# Designing a minibinder for a Pedobacter DUF3858 domain

This site on a DUF3858 domain-containing protein from Pedobacter poses a mixed chemical problem. Much of it is beta strand, offering backbone groups for hydrogen bonding, while its side chains range from a run of acids to a cluster of aromatic and aliphatic groups. A binder has to accommodate all of these together.

Target sequence: MENRKTYFAVPFCYNDEDEISYTLPKGYAVEFIPKDIDISSEFGTYSAKFTTKDNTIVYTRTQVMNNKKYAPEKYNEYVDFYKKIYQADKQKAVLTKVQ

Starting 70-residue minibinder: QERSRIALWSGLAAANDEEEFEEAKAELARALEANPDLTIDNFKSKSTRPRRARFKRLLRRLIRRLRRRR

Predicted complex (target, then binder):
Amino acid sequence: MENRKTYFAVPFCYNDEDEISYTLPKGYAVEFIPKDIDISSEFGTYSAKFTTKDNTIVYTRTQVMNNKKYAPEKYNEYVDFYKKIYQADKQKAVLTKVQ
Amino acid sequence: QERSRIALWSGLAAANDEEEFEEAKAELARALEANPDLTIDNFKSKSTRPRRARFKRLLRRLIRRLRRRR
């Protein structure tokens, strides 16, 4: 646990927007698609999802960080918000070979 | 190592520094090498952070080059 004693700031509102479209290899099908993730907090928002259509998987990800100063008591919540995003970014869709 | 499965990582788009970027490139290369028929048809990515924006542009160039070779 960190004890922060001063205000901290996210110096700029920043946005990441990503879309990746994969075409499945011949003979492969979707085995697992992670559930949609939506995280909302006073520090920002995060959204990530995998969607499927035919032989295509589309991953979309959006992260918005608010440009605000926060009281030092909020620091642990801010760290927890980032930890959730870090874990969400490790998710995987899984394909398996079909006979 | 399950040869019958392919994992598609969400983290490919999330690189924040050079080390994470090199890791993402290596994982992409391994996936494409192991699965010649796997393709990335589209990669749209924007970031207001200069380093991430640079990484995303480099990844787009790599993906475009790999599609031409296939």
């Amino acid at each position: 646990m960190e004890n922060r004693k001063t205000y901290f700031a996210v110096p700029f509102c920043y946005n990441d927007e990503d879309e990746i479209s994969y075409t499945l290899p011949k003979g492969y099908a979707v085995e697992f698609i992670p559930k949609d993730i939506d995280i909302s907090s006073e520090f920002g928002t995060y959204s990530a999802k995998f969607t499927t259509k035919d032989n295509t998987i589309v991953y979309t990800r959006t992260q918005v960080m608010n440009n605000k100063k926060y009281a030092p008591e909020k620091y642990n919540e801010y760290v927890d918000f980032y930890k959730k995003i870090y874990q969400a970014d490790k998710q995987k869709a899984v394909l398996t070979k079909v006979q | 190592q399950e040869r019958s499965r392919i994992a598609l990582w969400s983290g490919l788009a999330a690189a924040n520094d050079e080390e994470e970027f090199e890791e993402a490139k290596a994982e992409l290369a391994r996936a494409l090498e192991a699965n010649p028929d796997l393709t990335i048809d589209n990669f749209k990515s924007k970031s207001t952070r200069p380093r991430r924006a640079r990484f995303k542009r480099l990844l787009r160039r790599l993906i475009r080059r790999l599609r031409r070779r296939r």

All structures here are computed, and the binding outcomes are estimated from those models rather than measured.

At the start, the binder's first strand and adjoining loops follow target residues D89 to K97, while its second strand pairs with the stretch from target E17 to T23. Each candidate is compared with its parent, the best design so far. Target residues are always labelled as such; all others belong to the binder.

## 1. R5->L/S10->F

Is the predicted binding of R5->L/S10->F stronger or weaker than the parent's?

Prediction: Neither; about equal. In the first strand, R5 loses its salt bridge to target E31, and leucine touches target T96 instead of V94. In the following loop, S10 gives up hydrogen bonds to the backbone of target D89 and Q91, while phenylalanine nestles among target Y22, F50, I57, Y59 and A93. R3 picks up the salt bridge, and the backbone bond to target D89 passes from G11 to W9. New nonpolar contact may offset the lost polar bonds. The parent stays.

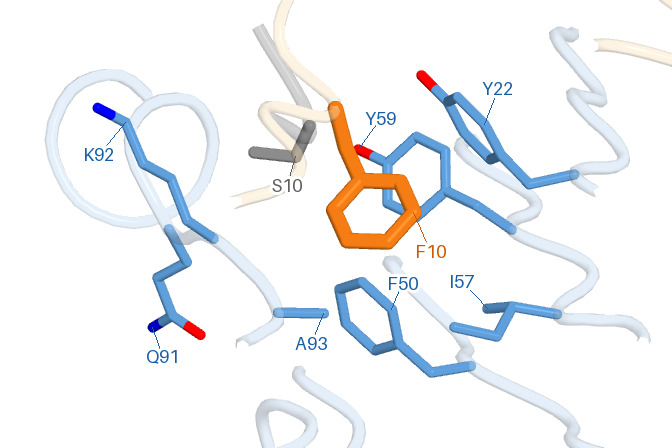
S10->F near target Y22, F50, I57 and Y59, with the old side chain gray, the new one orange and target residues blue. Only one of the repeated predictions is pictured each time, with dashes for its possible hydrogen bonds; the text counts only contacts that most of the models share.

## 2. I40->Y/T48->W

Compared with the parent, does I40->Y/T48->W have improved predicted binding?

Prediction: No, binding declines. In the parent, second-strand I40 rests against target Y22, and loop residue T48 touches target Y14 and hydrogen-bonds to the backbone of target N15. The candidate cannot be placed reliably on the target. The large rings may crowd the strand pairing, but neither replacement can be singled out. Both are dropped.

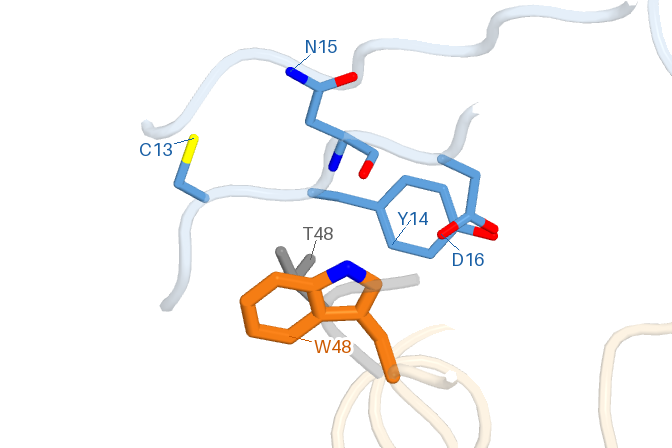
T48->W beside target Y14, N15 and D16.

## 3. S4->D

Is the binder expected to bind better with S4->D?

Prediction: No, about the same. Just ahead of the first strand, aspartate keeps the backbone pairing with target K97 but loses serine's hydrogen bond involving target T96. That bond appears dispensable, and the new charge forms no salt bridge. S4 is retained.

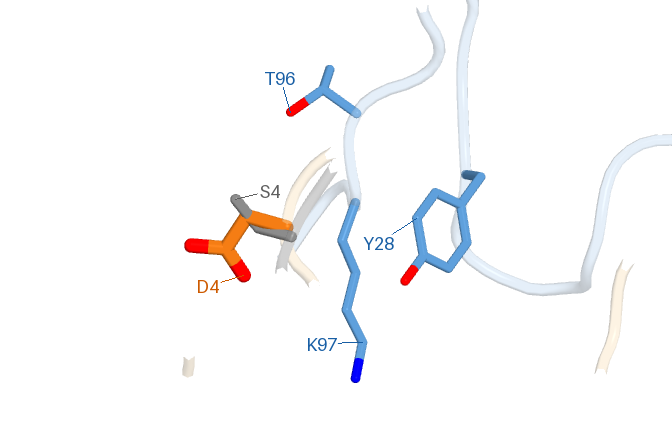
S4->D with target Y28, T96 and K97.

## 4. S45->A/K46->S

Which is predicted to bind more tightly, S45->A/K46->S or the parent?

Prediction: The candidate, by a wide margin. In the second strand, S45 hydrogen-bonds to target D18, whereas alanine simply sits against it. Position 46 keeps its backbone bond to target E17. Elsewhere, S10 gains a backbone hydrogen bond with target Y59, while A13 and A14 lose contact with target D18 and D89, respectively.

These small changes do not readily explain so large a gain. Smaller side chains may let the strand settle better, although the credit cannot be divided between them. This candidate becomes the parent.

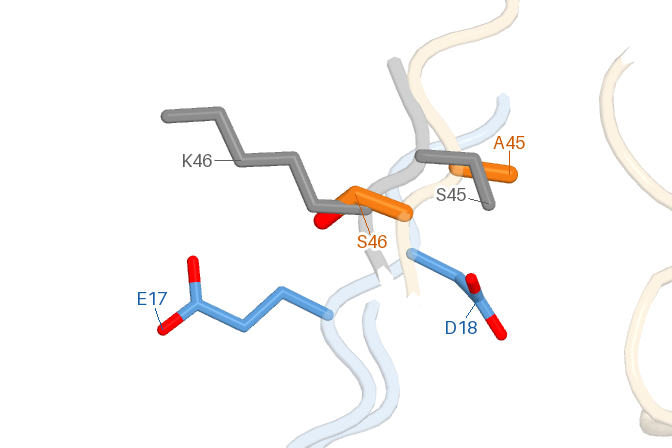
S45->A/K46->S alongside target E17 and D18.

## 5. E23->Q/D37->Q

Does E23->Q/D37->Q make the modelled binding stronger or weaker?

Prediction: Neither; it is about level. E23, in the first helix, only grazes target K90, and glutamine finds no lasting partner. In the loop before the second strand, Q37 preserves the contact with target P25 and adds a hydrogen bond to the backbone of target K26. Exchanging both acids for polar amides seems tolerable, but neither replacement is kept.

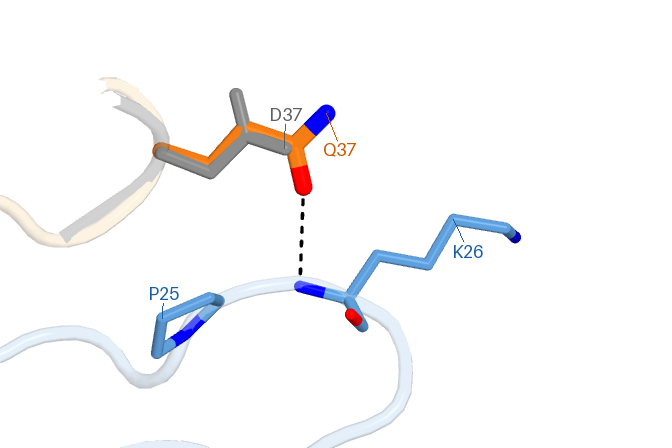
D37->Q next to target P25 and K26.

## 6. L38->R

Does predicted binding improve over the parent with L38->R?

Prediction: No, it falls sharply. L38, just before the second strand, lies against target Y22 and P25. With arginine, the model finds no dependable binding arrangement. These rings suit a hydrocarbon side chain, and pushing a charged group against them probably costs too much lost hydration. Leucine stays.

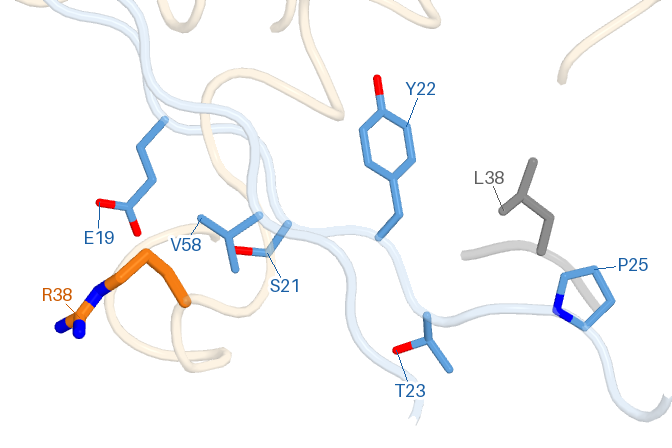
L38->R laid onto the parent's pose, near target Y22, T23 and P25.

## 7. D37->M

Does the modelled binder hold the target better with D37->M?

Prediction: No, much worse. Both aspartate and methionine touch target P25, so the contacts do not explain the drop. Losing the charge alone seems an unlikely cause, since glutamine is tolerated in candidate 5, albeit with a second replacement. This loop position may prefer a polar side chain. The parent is unchanged.

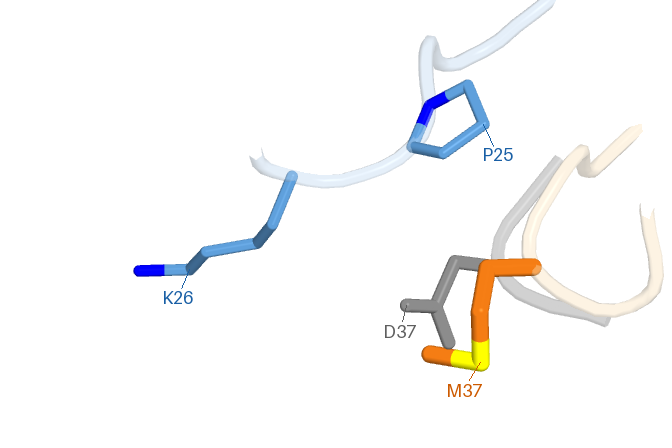
D37->M next to target P25 and K26.

## 8. E20->R

Of E20->R and the parent, which has the tighter predicted binding?

Prediction: The parent, by far. E20, in the first helix, merely brushes target Y86, and arginine makes no persistent contact. So faint an interaction hardly accounts for the loss. The glutamate may instead support the binder's fold or its local charge balance. It is retained.

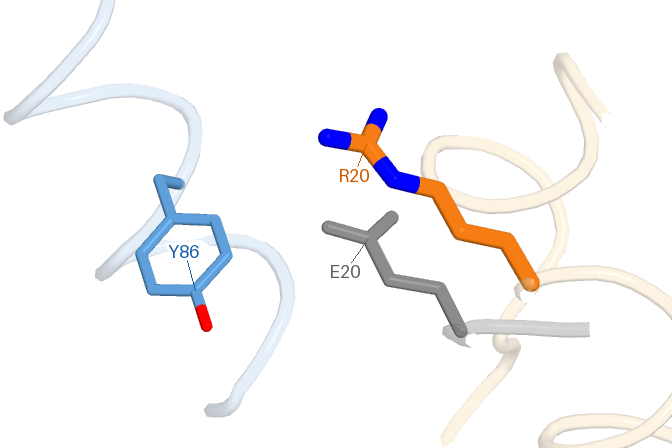
E20->R near target Y86.

## 9. A7->S

Stronger or weaker: how is A7->S expected to bind?

Prediction: Neither; much like the parent. In the first strand, alanine and serine both lie against target K92. They are close in size, and the added hydroxyl gains no hydrogen bond to the target, which may be why little changes. A7 stays.

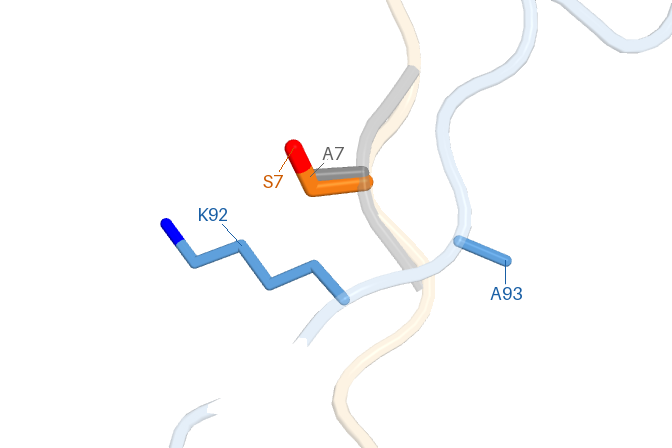
A7->S beside target K92 and A93.

## 10. K44->M

Relative to the parent, does K44->M improve computed binding?

Prediction: No, it declines steeply. K44 belongs to the second strand and pairs through its backbone with target E19. M44 has no consistent contact with the target. Methionine has the same backbone groups, so the effect is presumably indirect: lysine's charge may help position the strand along this acidic stretch. The replacement is discarded.

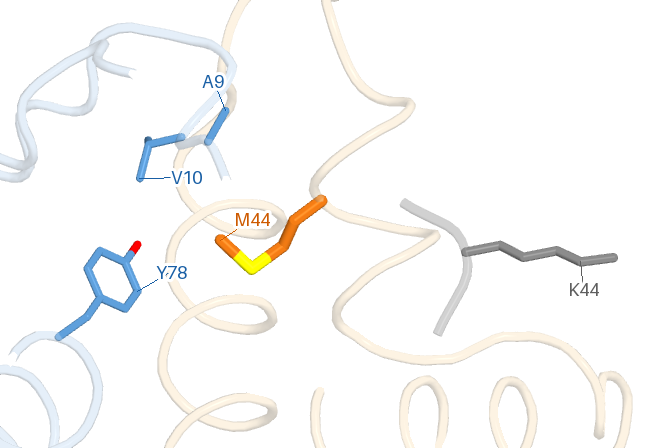
K44->M with the parent binder laid onto the candidate's pose, showing target A9, V10 and Y78.

## 11. R52->Q/K56->L

Is binding predicted to be better with R52->Q/K56->L?

Prediction: No, worse. From the second helix, R52 and K56 form salt bridges to target D16 and D18, respectively. Neither new residue stays in contact with the target. L12 also loses target I20, L38 loses target Y22, and T48 loses its backbone pairing with target N15.

There are gains, including a salt bridge from E20 to target K90, and R52's charge no longer sits near target R61. These apparently do not make up for the losses, suggesting that positive charge opposite the acids is useful. The parent stands.

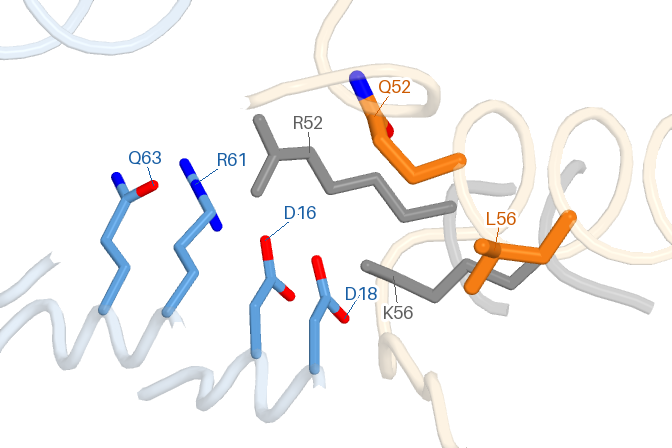
R52->Q/K56->L with target D16, D18, R61 and Q63.

## 12. L38->K/R49->M

Which should bind more tightly in the model, L38->K/R49->M or the parent?

Prediction: The parent, by a large margin. There, L38 meets target Y22 and P25, and R49, in the loop after the second strand, meets target Y14. The candidate has no convincing placement. Its resemblance to candidate 6 casts suspicion on the charge at position 38, though M49 could contribute. Neither is carried forward.

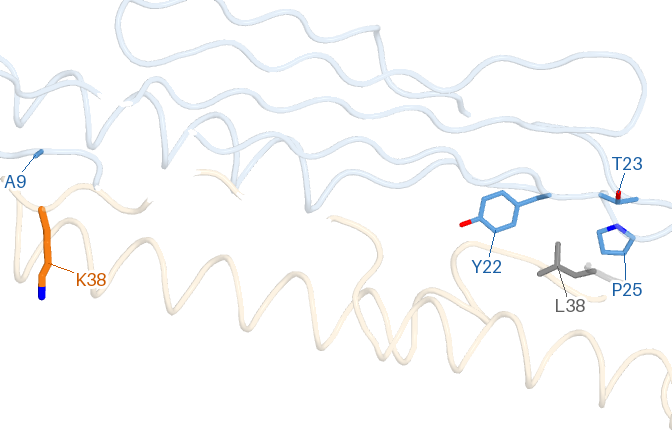
L38->K laid onto the parent's pose, near target Y22, T23 and P25.

## 13. G11->K

Is G11->K a stronger or weaker binder in the prediction?

Prediction: Much weaker. Loop residue G11 makes a backbone hydrogen bond to target D89, which lysine only skims despite its opposite charge. Neighbouring S10 loses its contact with target F50 and its bond to target Y59, and S4 loses its bond to target T96. A13 and A14 regain their earlier contacts. The loop probably needs glycine's small size or backbone freedom, and G11 is kept.

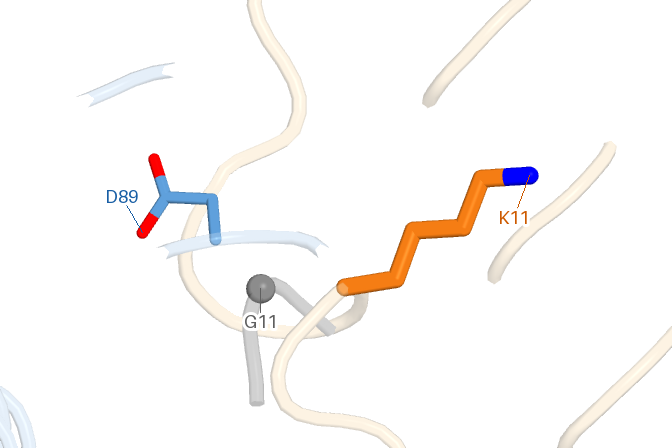
G11->K beside target D89.

## 14. E20->A

Does E20->A improve on the parent's predicted binding?

Prediction: No, binding drops greatly. Alanine loses the first helix's faint contact with target Y86, while S46 gains a hydrogen bond to the backbone of target E17. Again, the contacts leave the loss unexplained. Since both alanine and arginine fare badly, removing glutamate looks more important than what replaces it. E20 stays.

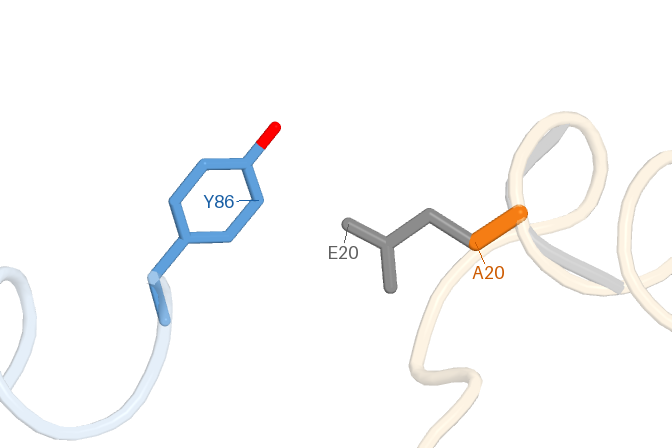
E20->A near target Y86.

## 15. R49->N

Is the target expected to be bound better with R49->N?

Prediction: Yes, better. Asparagine keeps this loop's contact with target Y14, and the gains appear elsewhere. R52 now also leans on target Y14, K56 adds a salt bridge to target D16, and binder N16 hydrogen-bonds to target Y82. The shorter, neutral side chain may let the second helix's positive groups settle closer. This candidate becomes the parent.

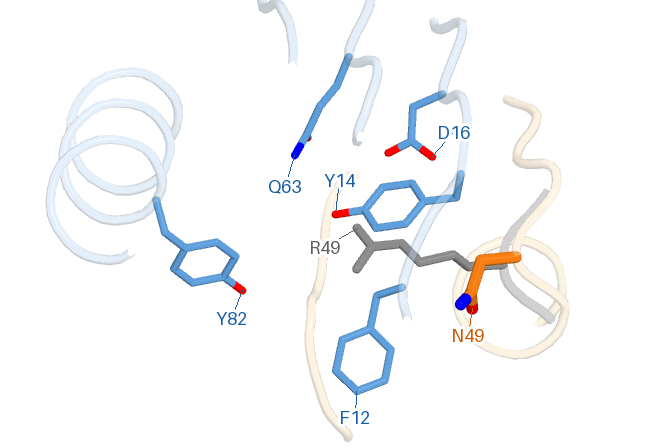
R49->N among target F12, Y14, D16, Q63 and Y82.

## 16. G11->N

Between G11->N and the parent, which is the tighter binder in the model?

Prediction: The parent, by a long way. Asparagine loses glycine's backbone bond to target D89 and only lightly touches target D89, K90 and Q91. The binder shifts position, separating I6 from target P25 and breaking the bond between S10 and target Y59. New salt bridges, E27 to target K92 and D37 to target K97, do not compensate. As with lysine, an added side chain seems to disturb this loop. Glycine is retained.

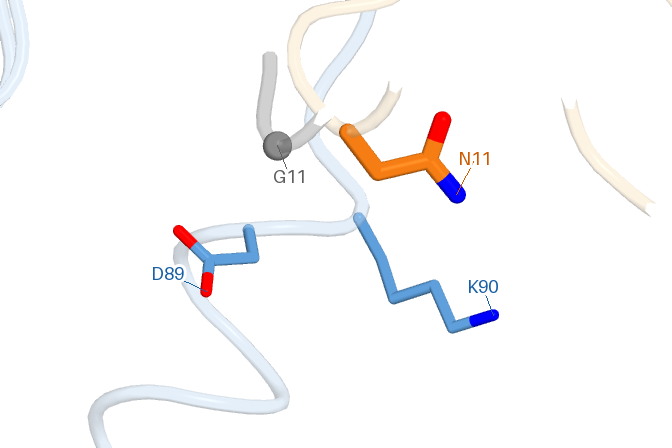
G11->N beside target D89 and K90.

## 17. T48->A/R52->H

With T48->A/R52->H, is predicted binding stronger or weaker?

Prediction: Weaker. A48 keeps the loop's backbone pairing with target N15 and touches target Y14, but lacks threonine's additional hydrogen bond to that backbone. H52 still meets target Y14, but trades arginine's salt bridge with target D16 for a hydrogen bond. New bonds from S10 to the backbone of target A88 and D89 do not rescue the candidate. Either the lost hydroxyl or the lost charge could be responsible. The parent is kept.

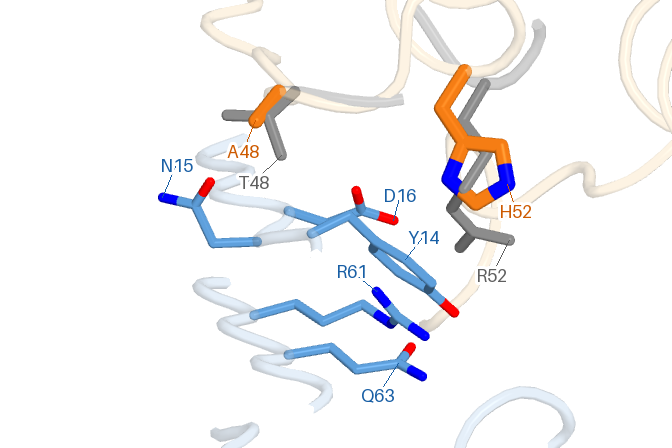
T48->A/R52->H with target Y14, N15, D16 and R61.

## What the target wants from a binder

The best design overall is candidate 15, carrying S45->A/K46->S/R49->N. It is predicted to bind far better than the starting design, with a confidently modelled interface.

Final sequence: QERSRIALWSGLAAANDEEEFEEAKAELARALEANPDLTIDNFKASSTNPRRARFKRLLRRLIRRLRRRR

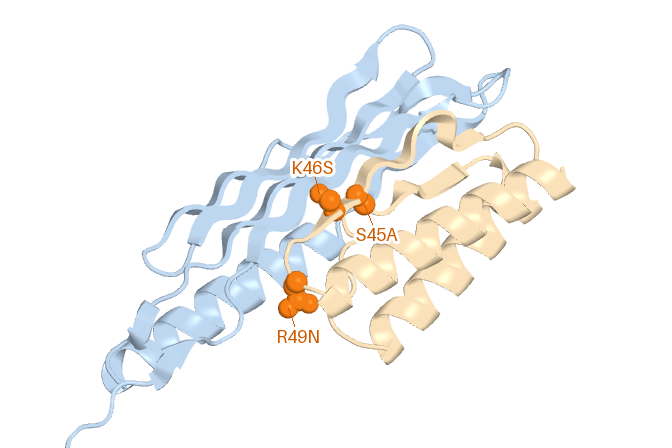
The whole final complex, with the target pale blue, the binder pale orange and side chains that differ from the start shown as orange spheres.

The predictions favor backbone pairing along both binder strands, supported by nonpolar side chains. I6 and L8 meet target L95 and the nearby rings, L38 and I40 lie against target Y22, and L12 and F43 cover target I20. Of these, only position 38 is tested alone, and leucine is strongly preferred to arginine.

Along the acidic stretch, the models favor lysine at 44, the small A45/S46 pair and asparagine at 49. Threonine at 48 and the positive R52 and K56, which reach target D16 and D18, also look worth keeping, though that evidence comes from paired replacements. Position 11 calls for glycine, position 20 for glutamate and position 37 probably for a polar residue. Positions 4 and 7 accept the modest replacements tried, without benefit.

The predictions argue against a positive charge at 38, a side chain at 11, methionine at 37 or 44, removal of the acid at 20, large aromatics at 40 and 48 together, and stripping the positive charges that face the target's aspartates.